Tuning an antibody against acyl carrier protein

The starting design is an antibody Fv that sits against an acidic, largely helical face of acyl carrier protein. All structures and outcomes here are computed, so each verdict on binding is a prediction from a modeled interface, not a measurement.

The target: MSDVAKRVKEIIAEQLGVDEAQAVSEASFMDDLGADSLDTVELVMALEEEFDIEIPDEDAEKIQTVQDAIDYITEHT

The starting design: VH: QVQLVQSGAEVKKPGASVKVSCKAFGYTLRIRRIHWVRQAPGQGLEWVGWILLNIGYTNYAQKFQGRVTMTRDTSISTAYMELSRLRSDDTAVYYCARMRFLYGRLDIWGQGTMVTVSS VL: DIQMTQSPSSVSASVGDRVTIACRASESINTRFNWYQQRPGKAPQLLIYAASRLQSGVPSRFSGSGSGTDFTLTINSLQPEDFATYYCQQSRNRQFTFGGGTKLEIK

Binder residues are marked HC (heavy chain) or LC (light chain), and unmarked residues belong to the target. Numbering runs sequentially along each chain, not by an antibody scheme.

In CDR-H3, HC F101 lies across E42, M45, A46 and E49, while HC L102 and HC Y103 reach the helix carrying E14. Around them, arginines form salt bridges: HC R30 with D52, HC R32 with E48, HC R33 with E42, HC R100 with E49, LC R32 with E14, and LC R94 with D36, D39 and E42. Each trial mutates the best design so far, called the parent.

What does HC R32S + HC R100N do? HC R32, in CDR-H1, rests on M45 and pairs with E48, while HC R100, in CDR-H3, pairs with E49.

Result: The pair is predicted to diminish binding. The shorter side chains only graze M45 and E49, and HC F101 loses its hold on E49. HC R98 picks up a salt bridge to E49, but apparently cannot cover the losses.

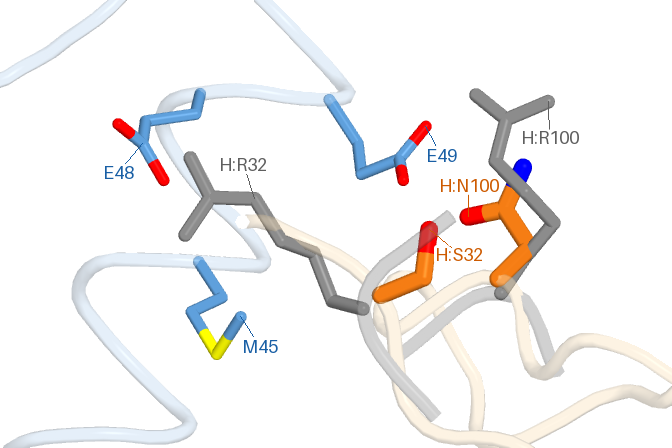
HC R32S + HC R100N near M45, E48 and E49, with old side chains in gray, new ones in orange and target residues in blue. Here and below, any dashes link polar atoms that lie close in one sampled model; the discussion ignores those that don't recur across predictions.

How does HC N54R + LC N30R fare? HC N54, in CDR-H2, just brushes M45, and LC N30, in CDR-L1, has no stable contact.

Result: This trial is predicted to boost binding and becomes the parent. HC R54 lies against M45, forms salt bridges with E48 and D57, and hydrogen bonds to the backbone of I55. LC R30 only skims G17. A long, positive side chain reaching the acids from HC 54 is the likelier explanation, though neither mutation is tested alone.

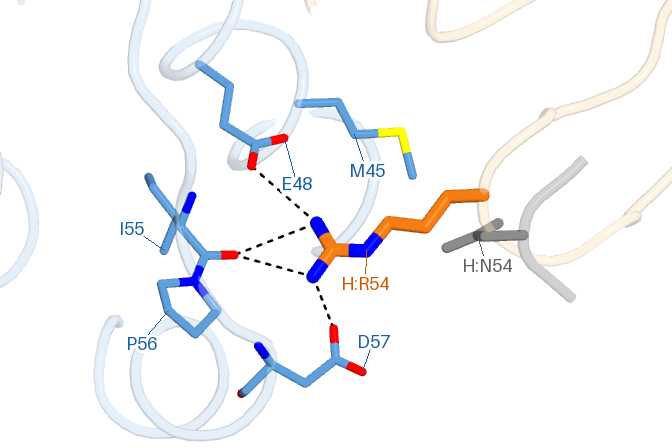
HC N54R with M45, E48, I55 and D57.

What happens when lysine replaces arginine in HC R105K + LC R94K? HC R105, in CDR-H3, grazes E50. LC R94, in CDR-L3, now pairs with D36 and D39 and leans on L38.

Result: The swap is predicted to impair binding. HC K105 makes no lasting contact, and LC K94 keeps L38 and D39 but trades D36 for E42. Charge is unchanged, so arginine's broad, branched tip may matter for spanning neighboring acids.

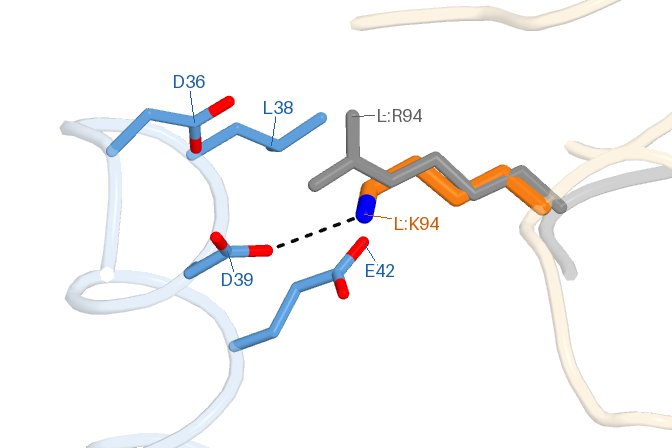
LC R94K with D36, L38, D39 and E42.

What about HC L102P + LC R30L? HC L102 touches I11, E14 and E50, while LC R30 sits lightly by G17.

Result: These mutations are predicted to diminish binding. The proline contacts I11 and Q15 but leaves E14 and E50, and HC R100 also loses E50. LC L30 has no steady partner. Proline may constrain CDR-H3 awkwardly, and the lost light-chain charge could contribute.

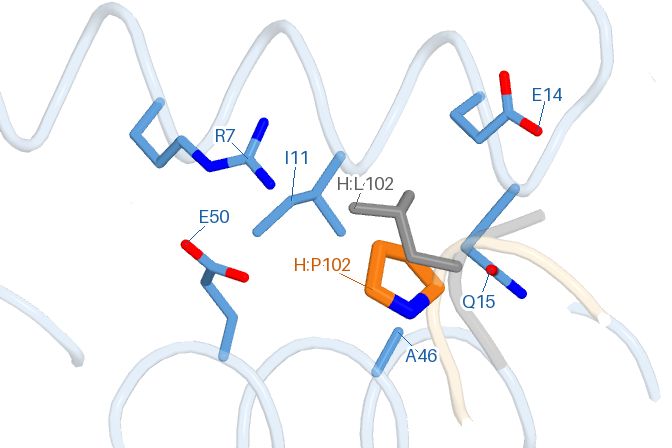
HC L102P with I11, E14, Q15 and E50.

How does HC R32S + HC R100N behave in the current parent? Here HC R32 lies along M45, E48 and E49 and pairs with E48, while HC R100 bridges E49 and E50.

Result: Predicted binding is about the same, and the parent stays. HC S32 grazes M45, HC N100 hydrogen bonds to E49, and HC R98 again pairs with E49. Having HC R54 near E48 may cushion this particular pair of losses. The same mutations can evidently fare differently in different backgrounds.

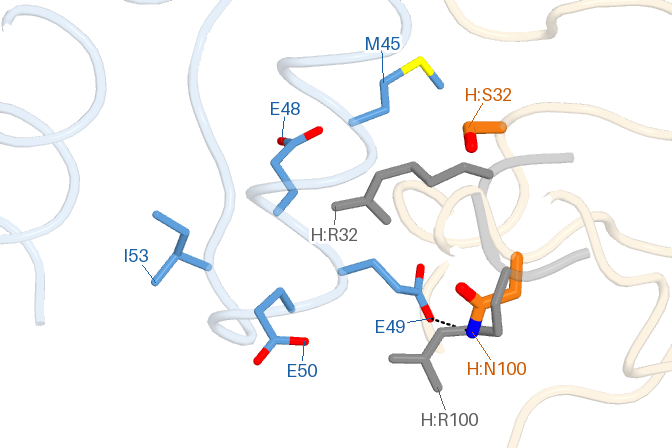
HC R32S + HC R100N with M45, E48, E49 and E50.

What follows from LC R32H + LC R94S? LC R32, in CDR-L1, pairs with E14, and LC R94 holds D36, D39 and L38.

Result: The combination is predicted to impair binding severely. Histidine makes a hydrogen bond to the E14 backbone in place of the salt bridge, serine has no stable contact, and CDR-H3 loses E50. The light chain's salt bridges probably anchor this side of the interface.

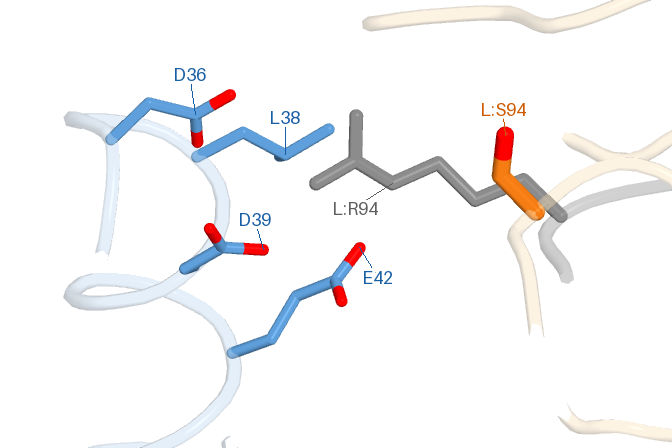
LC R94S with D36, L38, D39 and E42.

What does a larger side chain do in HC M99W? The methionine, in CDR-H3, makes only glancing contact with E49.

Result: Tryptophan is predicted to improve binding and is carried forward. It too hardly touches E49, so its own contacts do not explain the gain. Elsewhere, HC W50 meets L38, HC R100 settles against E49 and the HC L102 backbone hydrogen bonds to E49, while some other contacts lapse. The ring may work indirectly by adjusting the loops.

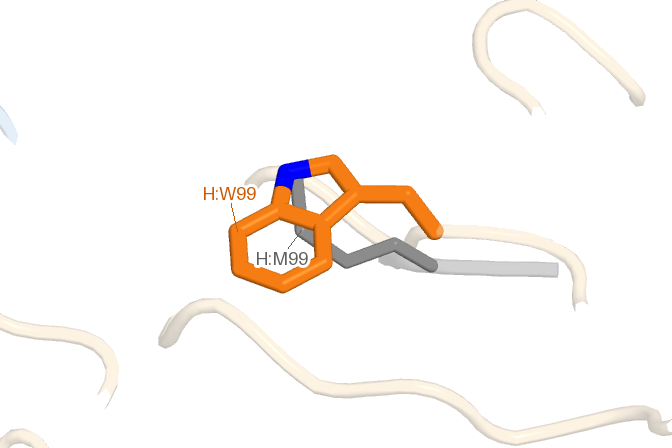
A close view of HC M99W.

And what does added bulk do in HC G104L? This CDR-H3 glycine has no consistent contact with the target.

Result: Leucine is predicted to diminish binding sharply. It merely brushes Q15, while HC W50 and HC Y57 lose L38 and HC R32 loses M45. The loop may need glycine's small size or backbone freedom to seat the interface.

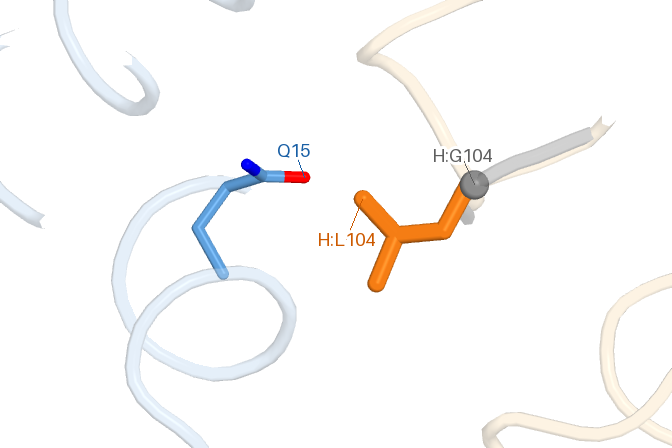
HC G104L beside Q15.

How does the design respond to HC F101R + HC L102T? HC F101 covers E42, M45, A46 and E49, and HC L102 touches I11 and E14. Both hydrogen bond to E49 through their backbones.

Result: This trial is predicted to impair binding greatly. The modeled placement is too uncertain to assign new contacts. Losing the central nonpolar packing is a plausible cause, but remains a guess.

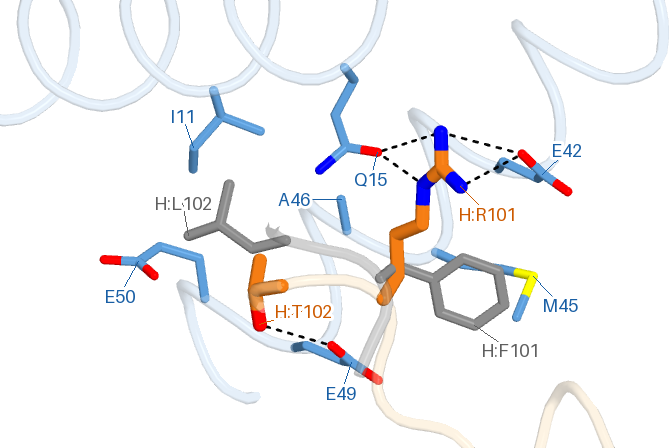
HC F101R + HC L102T with I11, E42, M45, A46 and E49.

What does HC L102T do alone? It replaces the same leucine, which rests on I11 and E14.

Result: Binding is predicted to be essentially unchanged, so the parent stands. Threonine moves onto A46, keeps the backbone bond and adds a side-chain hydrogen bond to E49, perhaps an even trade. This points to HC F101R, alone or in combination, as the trouble in the previous trial.

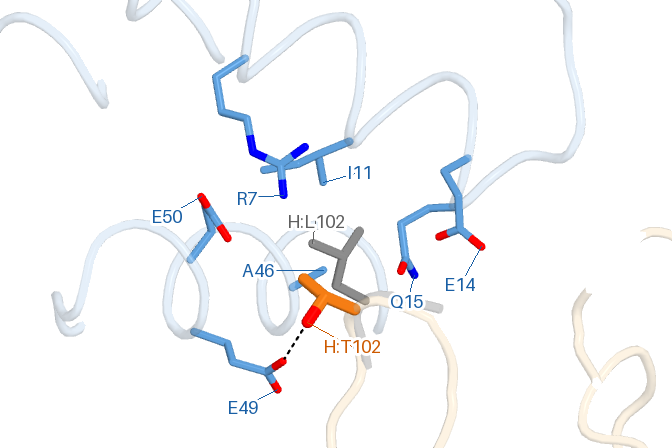
HC L102T with I11, E14, A46 and E49.

What comes of HC R54L + HC F101T? In this parent HC R54 pairs with E48, and HC F101 spans the helix from E42 to E49.

Result: Together they are predicted to diminish binding. HC L54 loses the salt bridge and only skims D57. HC T101 still touches E42, M45 and A46 and hydrogen bonds to E49, but no longer packs against it. The missing charge, the missing ring or both could be responsible.

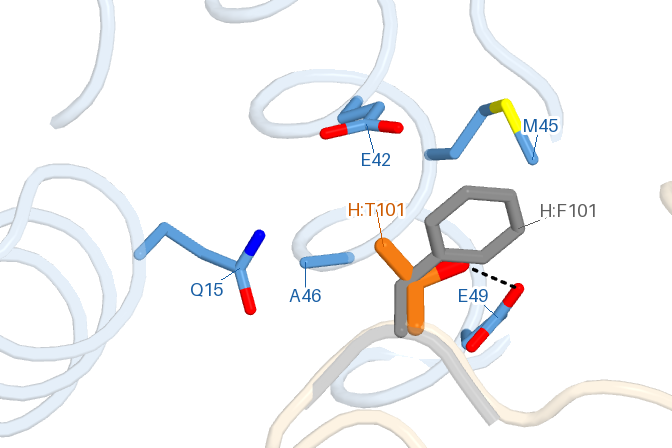
HC F101T with E42, M45, A46 and E49.

What is the effect of HC L29F + HC R100D? HC L29, in CDR-H1, grazes E54, while HC R100 lies against E49 and forms a salt bridge with it.

Result: The pair is predicted to impair binding heavily. HC F29 finds no stable contact, and HC D100 puts a negative charge beside E49. HC R30 also loses D52, and HC Y103 loses E14. Repulsion is a likely factor, since the trials with neutral asparagine at HC 100 cost less.

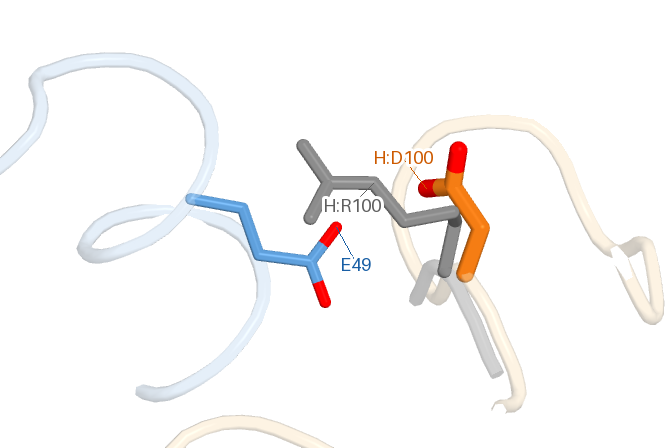
HC R100D beside E49.

How about HC R30A + HC R32H, both in CDR-H1? HC R30 pairs with D52. HC R32 touches M45, pairs with E48 and hydrogen bonds to the I53 backbone.

Result: This change is predicted to diminish binding. Alanine loses D52, and histidine rests on M45, E48 and E49 without the salt bridge or hydrogen bond. Packing alone seems a poor substitute for charge pairing here.

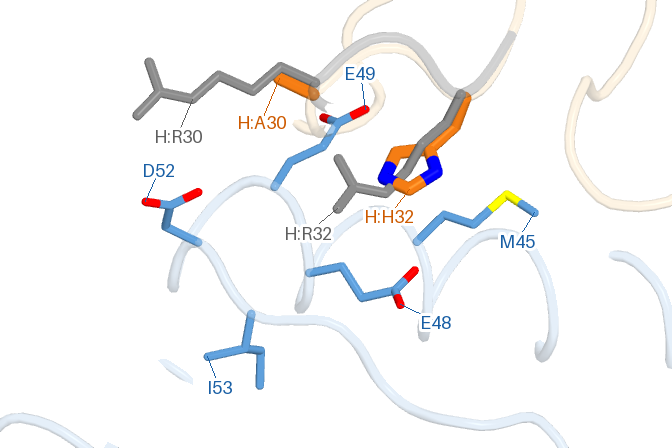
HC R30A + HC R32H with M45, E48, E49, D52 and I53.

What happens in CDR-H2 with HC L52I + HC I55Y? HC L52 sits against M45, and HC I55 has no steady contact.

Result: These mutations are predicted to boost binding and give a new parent. HC I52 keeps M45, while HC Y55 lies over V41, M45 and D57 and hydrogen bonds to D57. HC R54 gains M45 and E54, though HC Y57 loses L38. Tyrosine plausibly suits a nonpolar patch edged by an acid, but its share is not isolated.

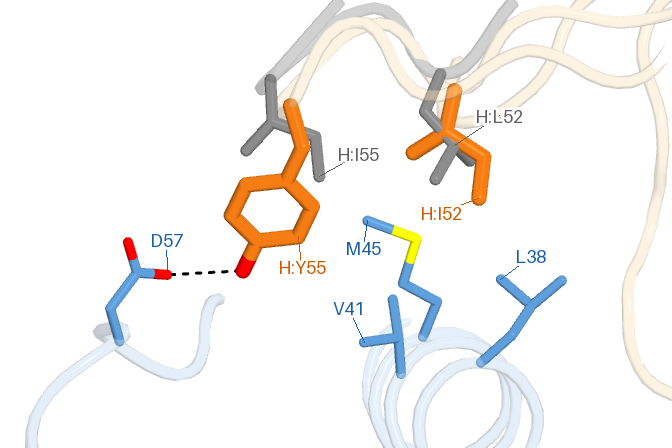
HC L52I + HC I55Y with L38, V41, M45 and D57.

Where does HC R54N + LC R94Y lead? HC R54 now touches M45 and bridges E48 and E54, and LC R94 still holds D36, D39 and L38.

Result: The trial is predicted to diminish binding steeply. The restored asparagine only brushes E54, and the tyrosine has no lasting contact. The binder shifts, and HC R33 loses E42. Removing salt bridges at separate edges of the site probably lets it slip.

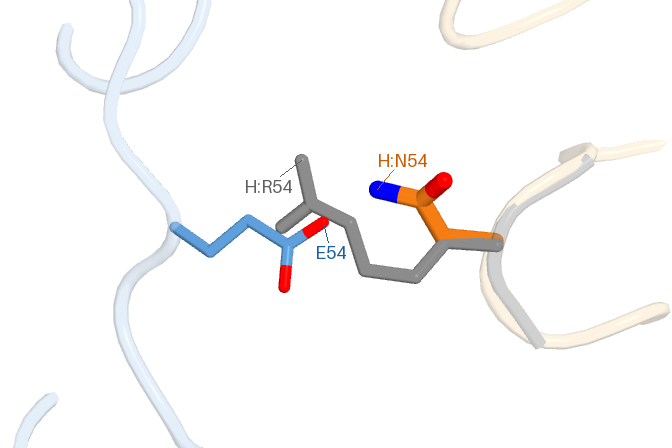
HC R54N near E54, with the old binder laid onto the new pose.

What does HC R32S do by itself? The arginine lies along M45, E48 and E49, pairs with E48 and bonds to the I53 backbone.

Result: Serine is predicted to impair binding. It barely reaches M45, HC R30 loses D52, and HC Y55 comes off M45. HC R54 rearranges but evidently cannot compensate in this parent, where HC R32 may also help position its neighbors.

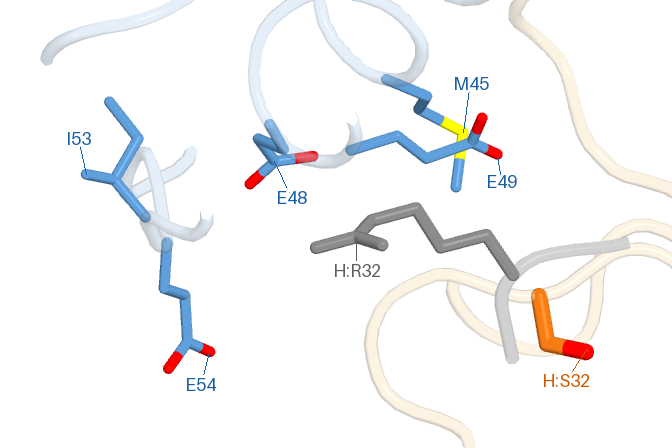
HC R32S with M45, E48, E49 and I53.

The best design overall carries HC L52I + HC N54R + HC I55Y + HC M99W + LC N30R. It is predicted to bind far better than the start, with a confidently modeled interface.

Its sequence: VH: QVQLVQSGAEVKKPGASVKVSCKAFGYTLRIRRIHWVRQAPGQGLEWVGWIILRYGYTNYAQKFQGRVTMTRDTSISTAYMELSRLRSDDTAVYYCARWRFLYGRLDIWGQGTMVTVSS VL: DIQMTQSPSSVSASVGDRVTIACRASESIRTRFNWYQQRPGKAPQLLIYAASRLQSGVPSRFSGSGSGTDFTLTINSLQPEDFATYYCQQSRNRQFTFGGGTKLEIK

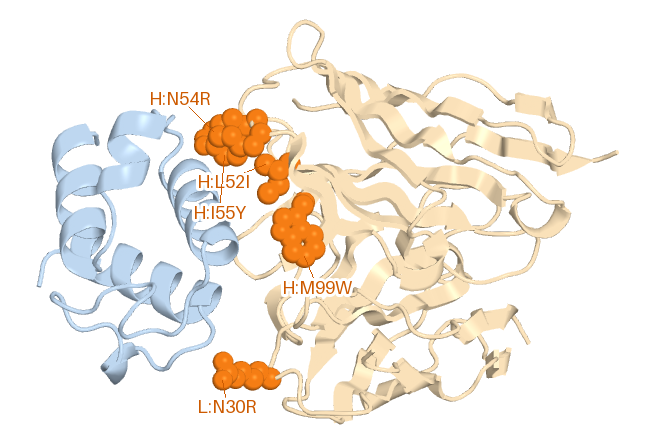
The final complex, with the target in pale blue, the binder in pale orange and side chains that differ from the start as orange spheres.

For this target, the predictions favor a nonpolar center ringed by arginines. In the center, they favor an aromatic ring at HC 101 over M45 and A46, an aliphatic side chain at HC 52, and tyrosine at HC 55 reaching V41, M45 and D57. Around it, they favor arginine at HC 32 and HC 54 near E48, and at LC 94 near D36 and D39. Arginines at HC 30, HC 33, HC 100 and LC 32 complete the ring, although most of this evidence comes from paired mutations and HC 33 is never varied.

Within CDR-H3, the predictions favor tryptophan at HC 99 and glycine at HC 104, and accept leucine or threonine at HC 102. They argue against an acid facing E49, bulk at HC 104 and stripping the light chain's salt bridges. More tentatively, they disfavor proline at HC 102, lysine at LC 94 and arginine at HC 101, a reminder that even on an acidic target, positive charge needs a suitable shape and place.